Designing a nanobody against CcdA

A proline stands just beyond the end of a helix in the bacterial cytochrome c biogenesis protein CcdA, in a loop it shares with a histidine, a tyrosine and an arginine. This is the site that our binder, a nanobody, faces.

Target sequence: MTEVYQVTITVPDEAAGGVLADELVGKRLAACVQLLGPIRSVYRWEGKIEDNPEWMCIAKTTAGRFPALLEAVRKLHPYRVPEVLAMPASDGNPDYLKWVADCVKEE

Starting nanobody: QVQLVESGGGLVQAGDSLRLSCAASGRTFSIGAMGWFRQAPGKERERVASIYLRAGITDYADSVKGRFTISRDNAKRTLYLQMNTLKPEDTAVYYCAAKDDPSGYYWGQGTQVTVSS

This is the structural model for those sequences.
Amino acid sequence: MTEVYQVTITVPDEAAGGVLADELVGKRLAACVQLLGPIRSVYRWEGKIEDNPEWMCIAKTTAGRFPALLEAVRKLHPYRVPEVLAMPASDGNPDYLKWVADCVKEE
Amino acid sequence: QVQLVESGGGLVQAGDSLRLSCAASGRTFSIGAMGWFRQAPGKERERVASIYLRAGITDYADSVKGRFTISRDNAKRTLYLQMNTLKPEDTAVYYCAAKDDPSGYYWGQGTQVTVSS
Repeated sequence: MTEVYQVTITVPDEAAGGVLADELVGKRLAACVQLLGPIRSVYRWEGKIEDNPEWMCIAKTTAGRFPALLEAVRKLHPYRVPEVLAMPASDGNPDYLKWVADCVKEE
Repeated sequence: QVQLVESGGGLVQAGDSLRLSCAASGRTFSIGAMGWFRQAPGKERERVASIYLRAGITDYADSVKGRFTISRDNAKRTLYLQMNTLKPEDTAVYYCAAKDDPSGYYWGQGTQVTVSS
């Protein structure tokens, strides 16, 4: 297991994803944020099956920075219950792993 | 559970200002995001401005940056759009919108803004 987390965050549209990406990278909460979309989201919500387009942010950060990342996302995100899931990277390119850690260090 | 009612539209001349209001009922000002969209005849509805309510962060379409300002009054549960230096290209029906879960947007009925040269 490395210290790097890959974090998935679902947002309603590209603009929301962009605002989130700027905030997370600008505050050194993520080394990078990739925006993917549109995606088709199918889910059960309040007794109905919904089928809506959304966008996905994929952030790279560290275990140590994740609590701050999560708090920032919760403040910014339009949803009451946003998807924010962290997955630890089990292995990776050592130079990339170091770059991620360096990017999210507080000064 | 969210109802939105826009007001403040009208006919103005280029260079004038207008302030749009959106009265909200329900839980829109405690969480989530709100915004203004517009739709000109024959065009797709486009985002004009957004506010992310918990963080207080605002975002604008390039075409309105520096001219339009989105703001809110939590006590009155009202969202505003201050539109300065209006251009004929700003002519559209303006819609207030809100989002607080992954389902669709809540929309108002719209208010017409017409800018003559």

Numbering runs sequentially along each chain, not by an antibody scheme. All structures and outcomes here are computed predictions, and no binding was measured.

At the start, the binder's CDR2 loop lies against target V19 and the stretch from R74 to Y79. CDR3 reaches target P12, D13, Y43, W45, Y79 and R80, while CDR1 touches P78. Each mutant carries one substitution and is compared with the template, the best design so far.

What happens with R to N at position 54, in the binder's CDR2?

Prediction: The modelled interface deteriorates. Binder R54 hydrogen bonds to the backbone of target R74, H77 and Y79 and rests against K75. With asparagine, the mutant finds no reliable placement, perhaps because the shorter side chain cannot span those backbone groups.

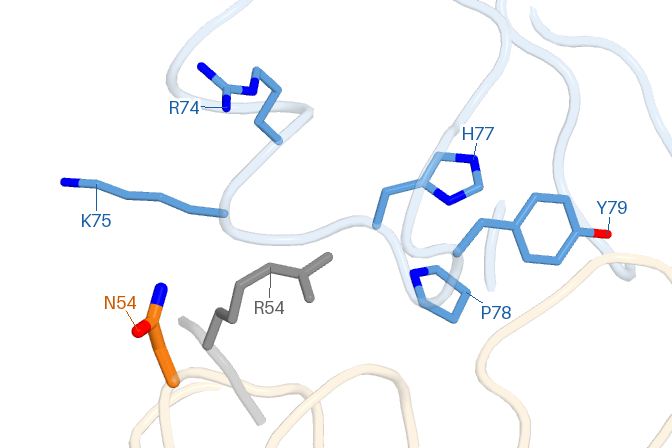
R to N at position 54, overlaid on the earlier pose near target R74, H77 and Y79, with the old side chain gray, the new one orange and target residues blue. In every panel, a dashed line is a polar contact in that particular model; the text goes by what most predictions agree on, which may be fewer bonds.

How does D to E at position 101, in CDR3, fare?

Prediction: It is expected to hurt. Binder D101 lies against target W45 and forms a salt bridge with R80. Glutamate keeps the charge, yet the binding pose becomes uncertain, which suggests that its extra length is hard to accommodate.

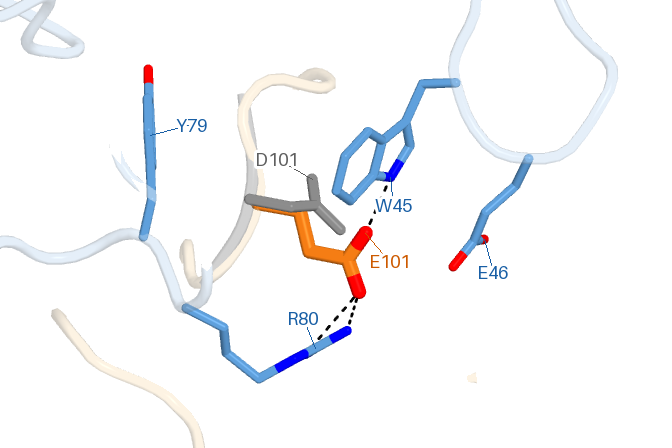
D to E at position 101, with target W45, Y79 and R80.

What about F to D at position 29, in CDR1?

Prediction: A large predicted gain, and this mutant becomes the template. Neither residue holds a steady contact with the target, but new contacts appear elsewhere. Binder S30 settles against target R80, binder G32 makes a backbone-to-backbone hydrogen bond with target P78, and binder D101 hydrogen bonds to target W45. The effect looks indirect, possibly a change in how CDR1 sits.

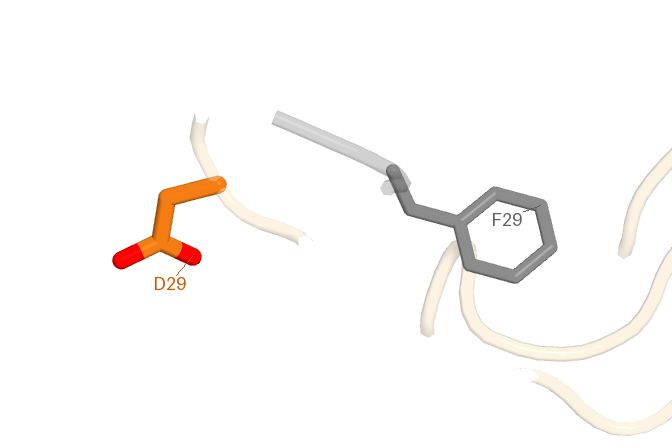
F to D at position 29, with the old binder overlaid on the new pose and no target residue near enough to draw.

On this template, what does R to S at position 54 do?

Prediction: The modelled interface deteriorates sharply. The arginine's hydrogen bonds to the target backbone give way to a complex with no dependable pose. Serine can donate a hydrogen bond, but like asparagine it is probably too short for this job.

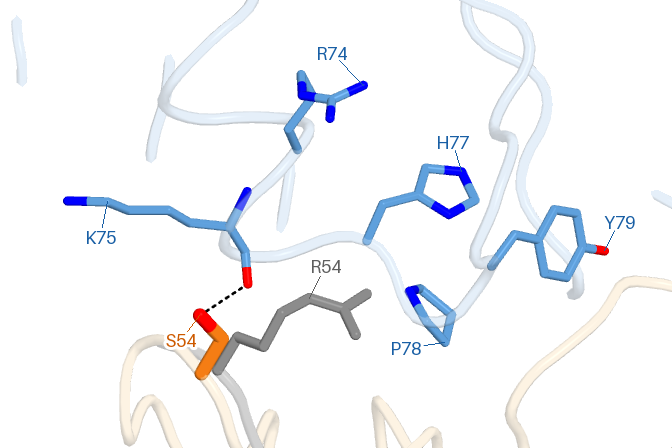
R to S at position 54, with target R74, K75, H77 and Y79.

What follows from K to I at position 99, in CDR3?

Prediction: The modelled interface improves, and the substitution joins D29 in the template. Isoleucine lies against target P12 and Y79, just as lysine did. Since the partners are unchanged, the likely explanation is that a compact, uncharged side chain suits these rings better than a flexible, charged one.

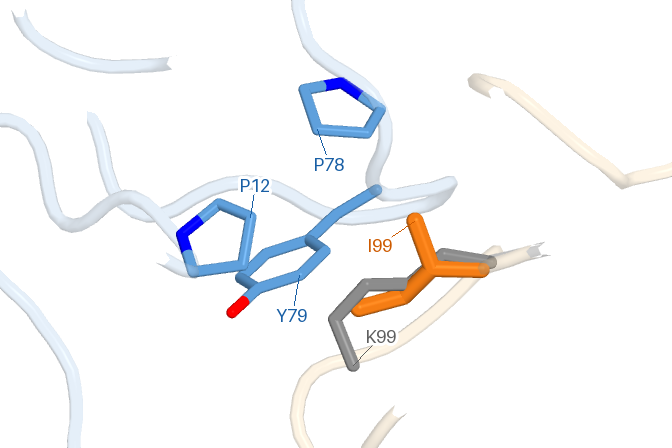
K to I at position 99, with target P12, P78 and Y79.

Where does R to L at position 54 lead?

Prediction: To a large predicted loss. Leucine preserves the contact with target K75, but its side chain cannot hydrogen bond to the backbone of R74, H77 or Y79. Nonpolar contact alone appears to be a poor replacement.

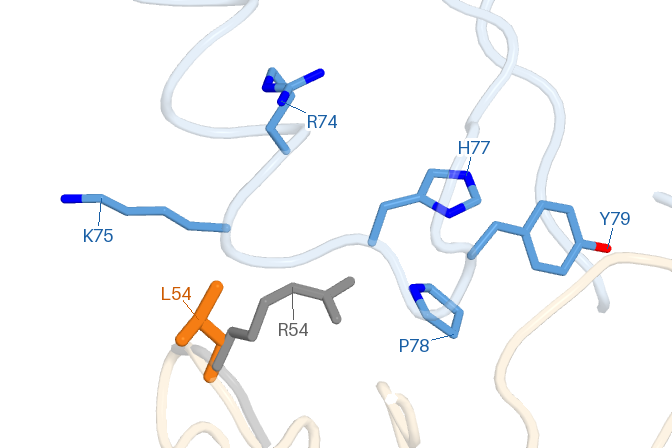
R to L at position 54, with target R74, K75, H77 and Y79.

What is the effect of D to I at position 101?

Prediction: It is expected to hurt badly. Isoleucine still touches target W45, but gives up the hydrogen bond to it and the salt bridge with R80. Taken with the glutamate result, this may mean that side chains bulkier than aspartate fit poorly here.

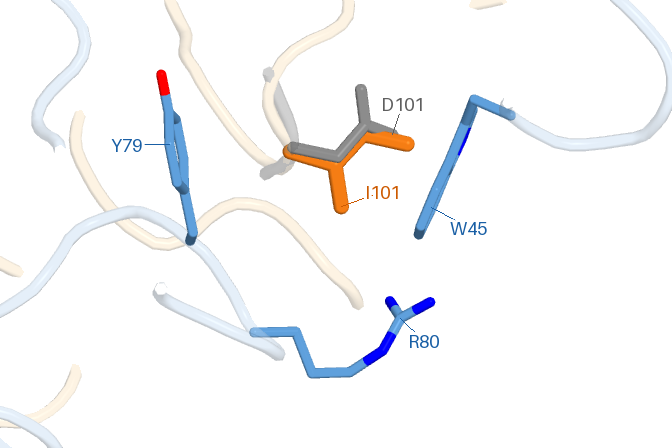
D to I at position 101, with target W45, Y79 and R80.

How does the complex respond to I to Y at position 57, in CDR2?

Prediction: The modelled interface deteriorates greatly. Binder I57 rests on target L76, whereas tyrosine meets V19 instead. Binder G32 and A33 lose their contacts with target P78, and binder R54 loses its bond to target R74. The larger ring seems to unseat its neighbours.

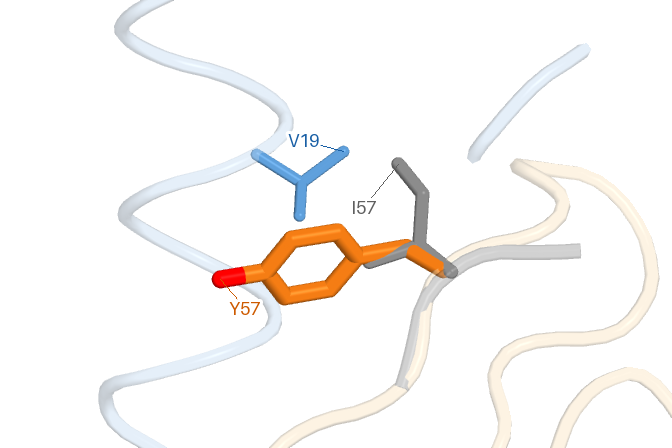
I to Y at position 57, with the old binder overlaid on the new pose beside target V19.

What comes of A to W at position 33, in CDR1?

Prediction: A steep predicted loss. Tryptophan touches target P78 as alanine did, and binder I99 now reaches that proline too. However, hydrogen bonds from binder G32 to target P78 and from binder S103 to target Y43 disappear. The bulky ring may hold the chains too far apart for them.

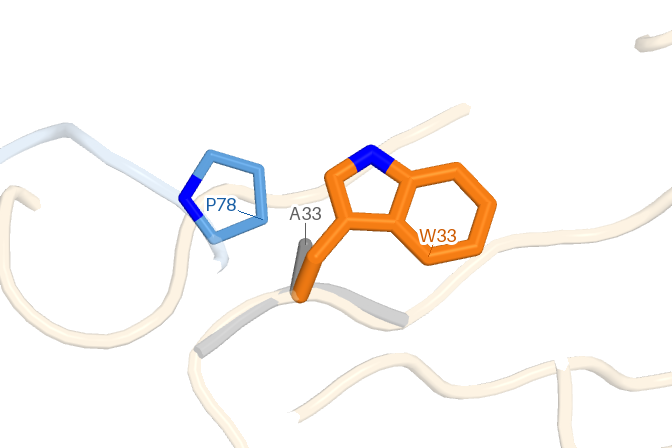
A to W at position 33, with target P78.

And D to G at position 101?

Prediction: The modelled interface is about as good as before, and the template keeps D101. Glycine only grazes target W45 and Y79, and the salt bridge with R80 is gone. Binder S30 leaves target R80. Binder P102 gains contact with target W45, and binder S103 trades its bond to target Y43 for one to E50. These adjustments may compensate, so the aspartate looks dispensable provided nothing bulkier takes its place.

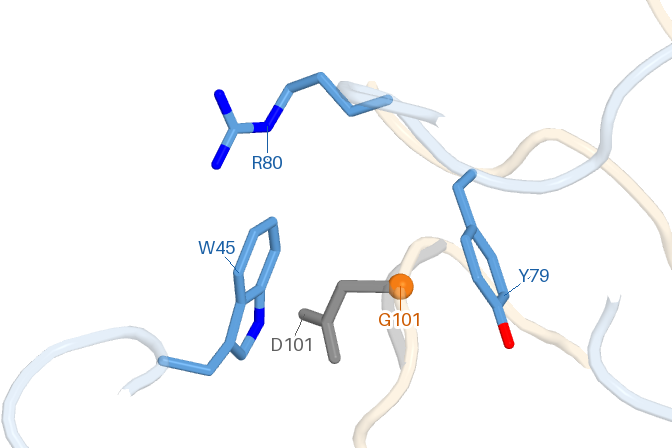
D to G at position 101, with target W45, Y79 and R80.

What does D to F at position 59, at the edge of CDR2, bring?

Prediction: It is expected to hurt severely. Binder D59 touches target V19, and although phenylalanine is chemically a natural partner for valine, the mutant has no trustworthy pose. The ring may be too large, but the contacts do not establish the cause.

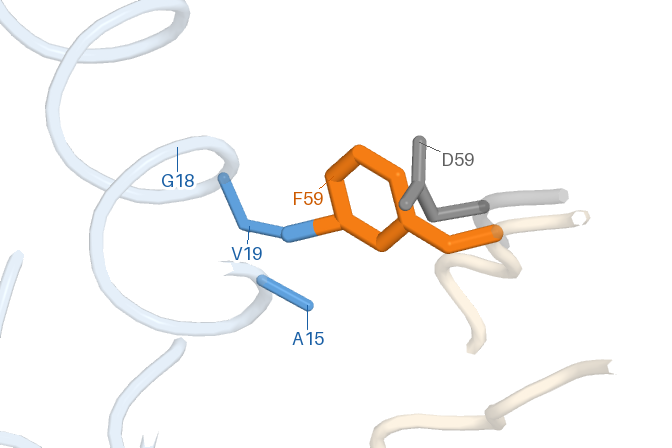
D to F at position 59, with target A15, G18 and V19.

How does A to L at position 55, in CDR2, turn out?

Prediction: A predicted loss. Both residues lie against target K75 and L76, but only alanine makes the backbone-to-backbone hydrogen bond with K75. A small side chain probably lets the main chains approach closely enough.

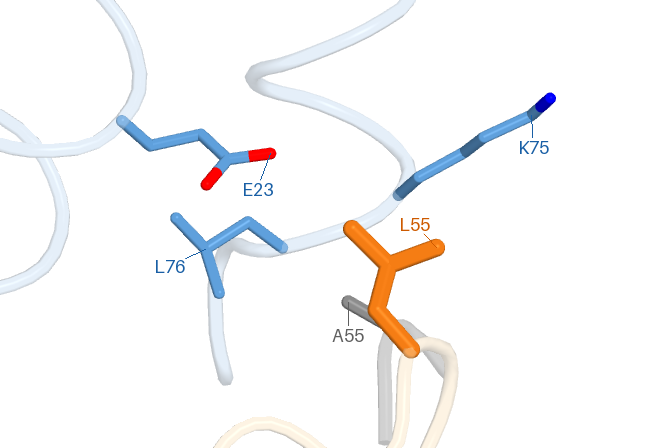
A to L at position 55, with target E23, K75 and L76.

What happens with D to N at position 100, in CDR3?

Prediction: Little changes in the modelled outcome, and the template retains D100. Asparagine keeps the backbone-to-backbone hydrogen bond with target R80 but cannot form the salt bridge. Binder G32 also loses its bond to target P78. Apparently neither this charge pair nor that bond is indispensable.

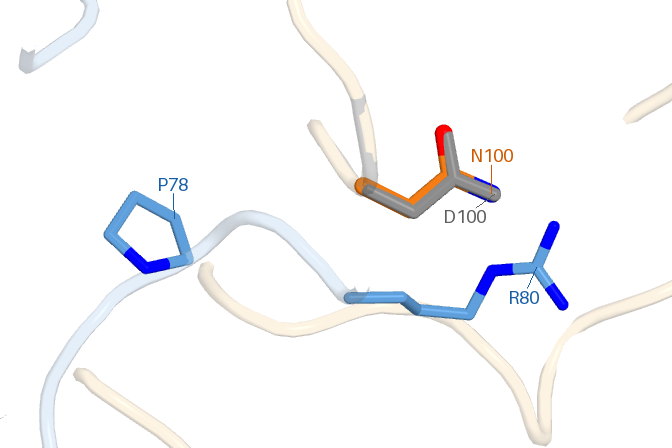
D to N at position 100, with target P78 and R80.

What about G to K at position 32, in CDR1?

Prediction: The modelled interface deteriorates markedly. Glycine's backbone bond to target P78 goes. Lysine leans on that proline and hydrogen bonds to the backbone of target R74, H77 and Y79, the partners of binder R54. The pose shifts, R54 loses target R74, and binder Y52 loses target A16 and P78. The lysine seems to compete for a spot that is already filled.

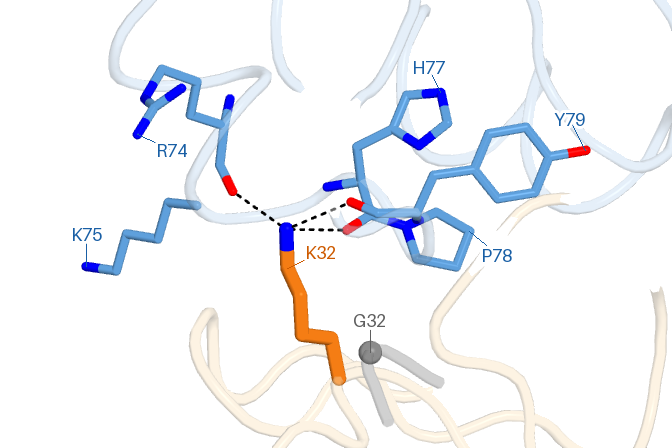
G to K at position 32, with target R74, H77, P78 and Y79.

How does R to K at position 54 compare?

Prediction: A large predicted loss. Lysine still touches target K75 and bonds to the backbone of R74 and H77, but misses Y79. Binder I99 and P102 gain contacts with target P78 and W45 respectively, while binder G32, A55 and P102 lose links to target P78, K75 and N52 respectively. Positive charge is apparently not enough: arginine's broad guanidinium group probably spans the backbone oxygens better than an amino group can.

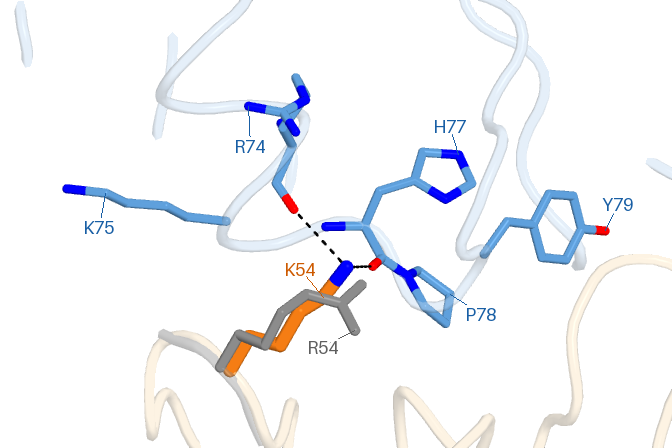
R to K at position 54, with target R74, K75, H77 and Y79.

What results from Y to D at position 52, in CDR2?

Prediction: It is expected to hurt greatly. Binder Y52 covers a nonpolar patch formed by target A16, V19, L76 and P78. With aspartate, no convincing pose emerges, plausibly because a short, charged side chain neither fills nor suits that surface.

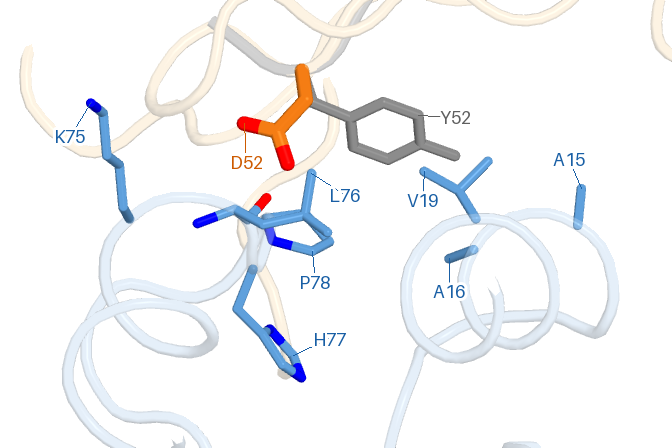
Y to D at position 52, overlaid on the earlier pose near target A16, V19, L76 and P78.

What does I to R at position 99 do?

Prediction: The modelled interface deteriorates. Arginine keeps the contact with target P12 but exchanges Y79 for P78. Binder I57 picks up target E23, while binder P102 and Y105 lose their hydrogen bonds to target N52 and D13 respectively. As with lysine, a long, charged side chain seems to fit less well than isoleucine.

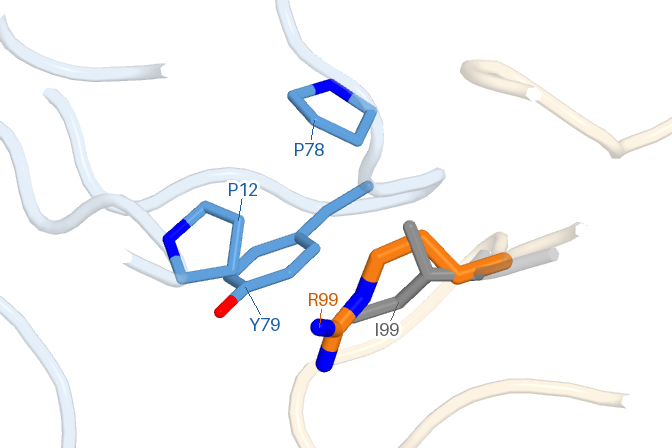
I to R at position 99, with target P12, P78 and Y79.

The best design overall carries F to D at position 29 and K to I at position 99. It is a large predicted gain over the starting nanobody, though confidence in its modelled interface is only moderate.

Final nanobody: QVQLVESGGGLVQAGDSLRLSCAASGRTDSIGAMGWFRQAPGKERERVASIYLRAGITDYADSVKGRFTISRDNAKRTLYLQMNTLKPEDTAVYYCAAIDDPSGYYWGQGTQVTVSS

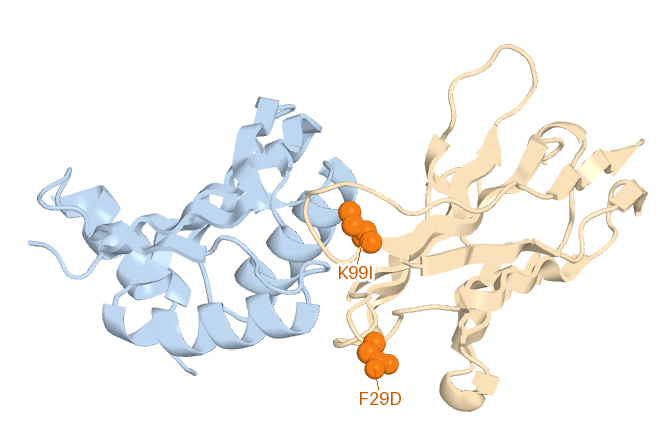
The whole final complex, with the target pale blue, the binder pale orange and the side chains that differ from the start as orange spheres.

What, then, does this target want from a binder? The predictions favor arginine at binder position 54, bonding to the backbone of target R74, H77 and Y79; asparagine, serine, leucine and lysine all fall short. They favor keeping tyrosine at binder position 52 on the nonpolar patch beside target P78, and isoleucine over lysine or arginine at position 99, against target P12 and Y79. Aspartate is preferred to phenylalanine at binder position 29, apparently for an indirect effect on the interface.

Where the chains come close, the predictions favor the binder's small residues G32, A33 and A55, and they disfavor replacing its I57 or D59 with the aromatic rings tried. Either salt bridge to target R80 can go at little predicted cost, with asparagine at binder position 100 or glycine at 101, but glutamate and isoleucine at 101 are disfavored. Above all, they advise against disturbing binder R54 and Y52 or adding bulk around the target's proline loop.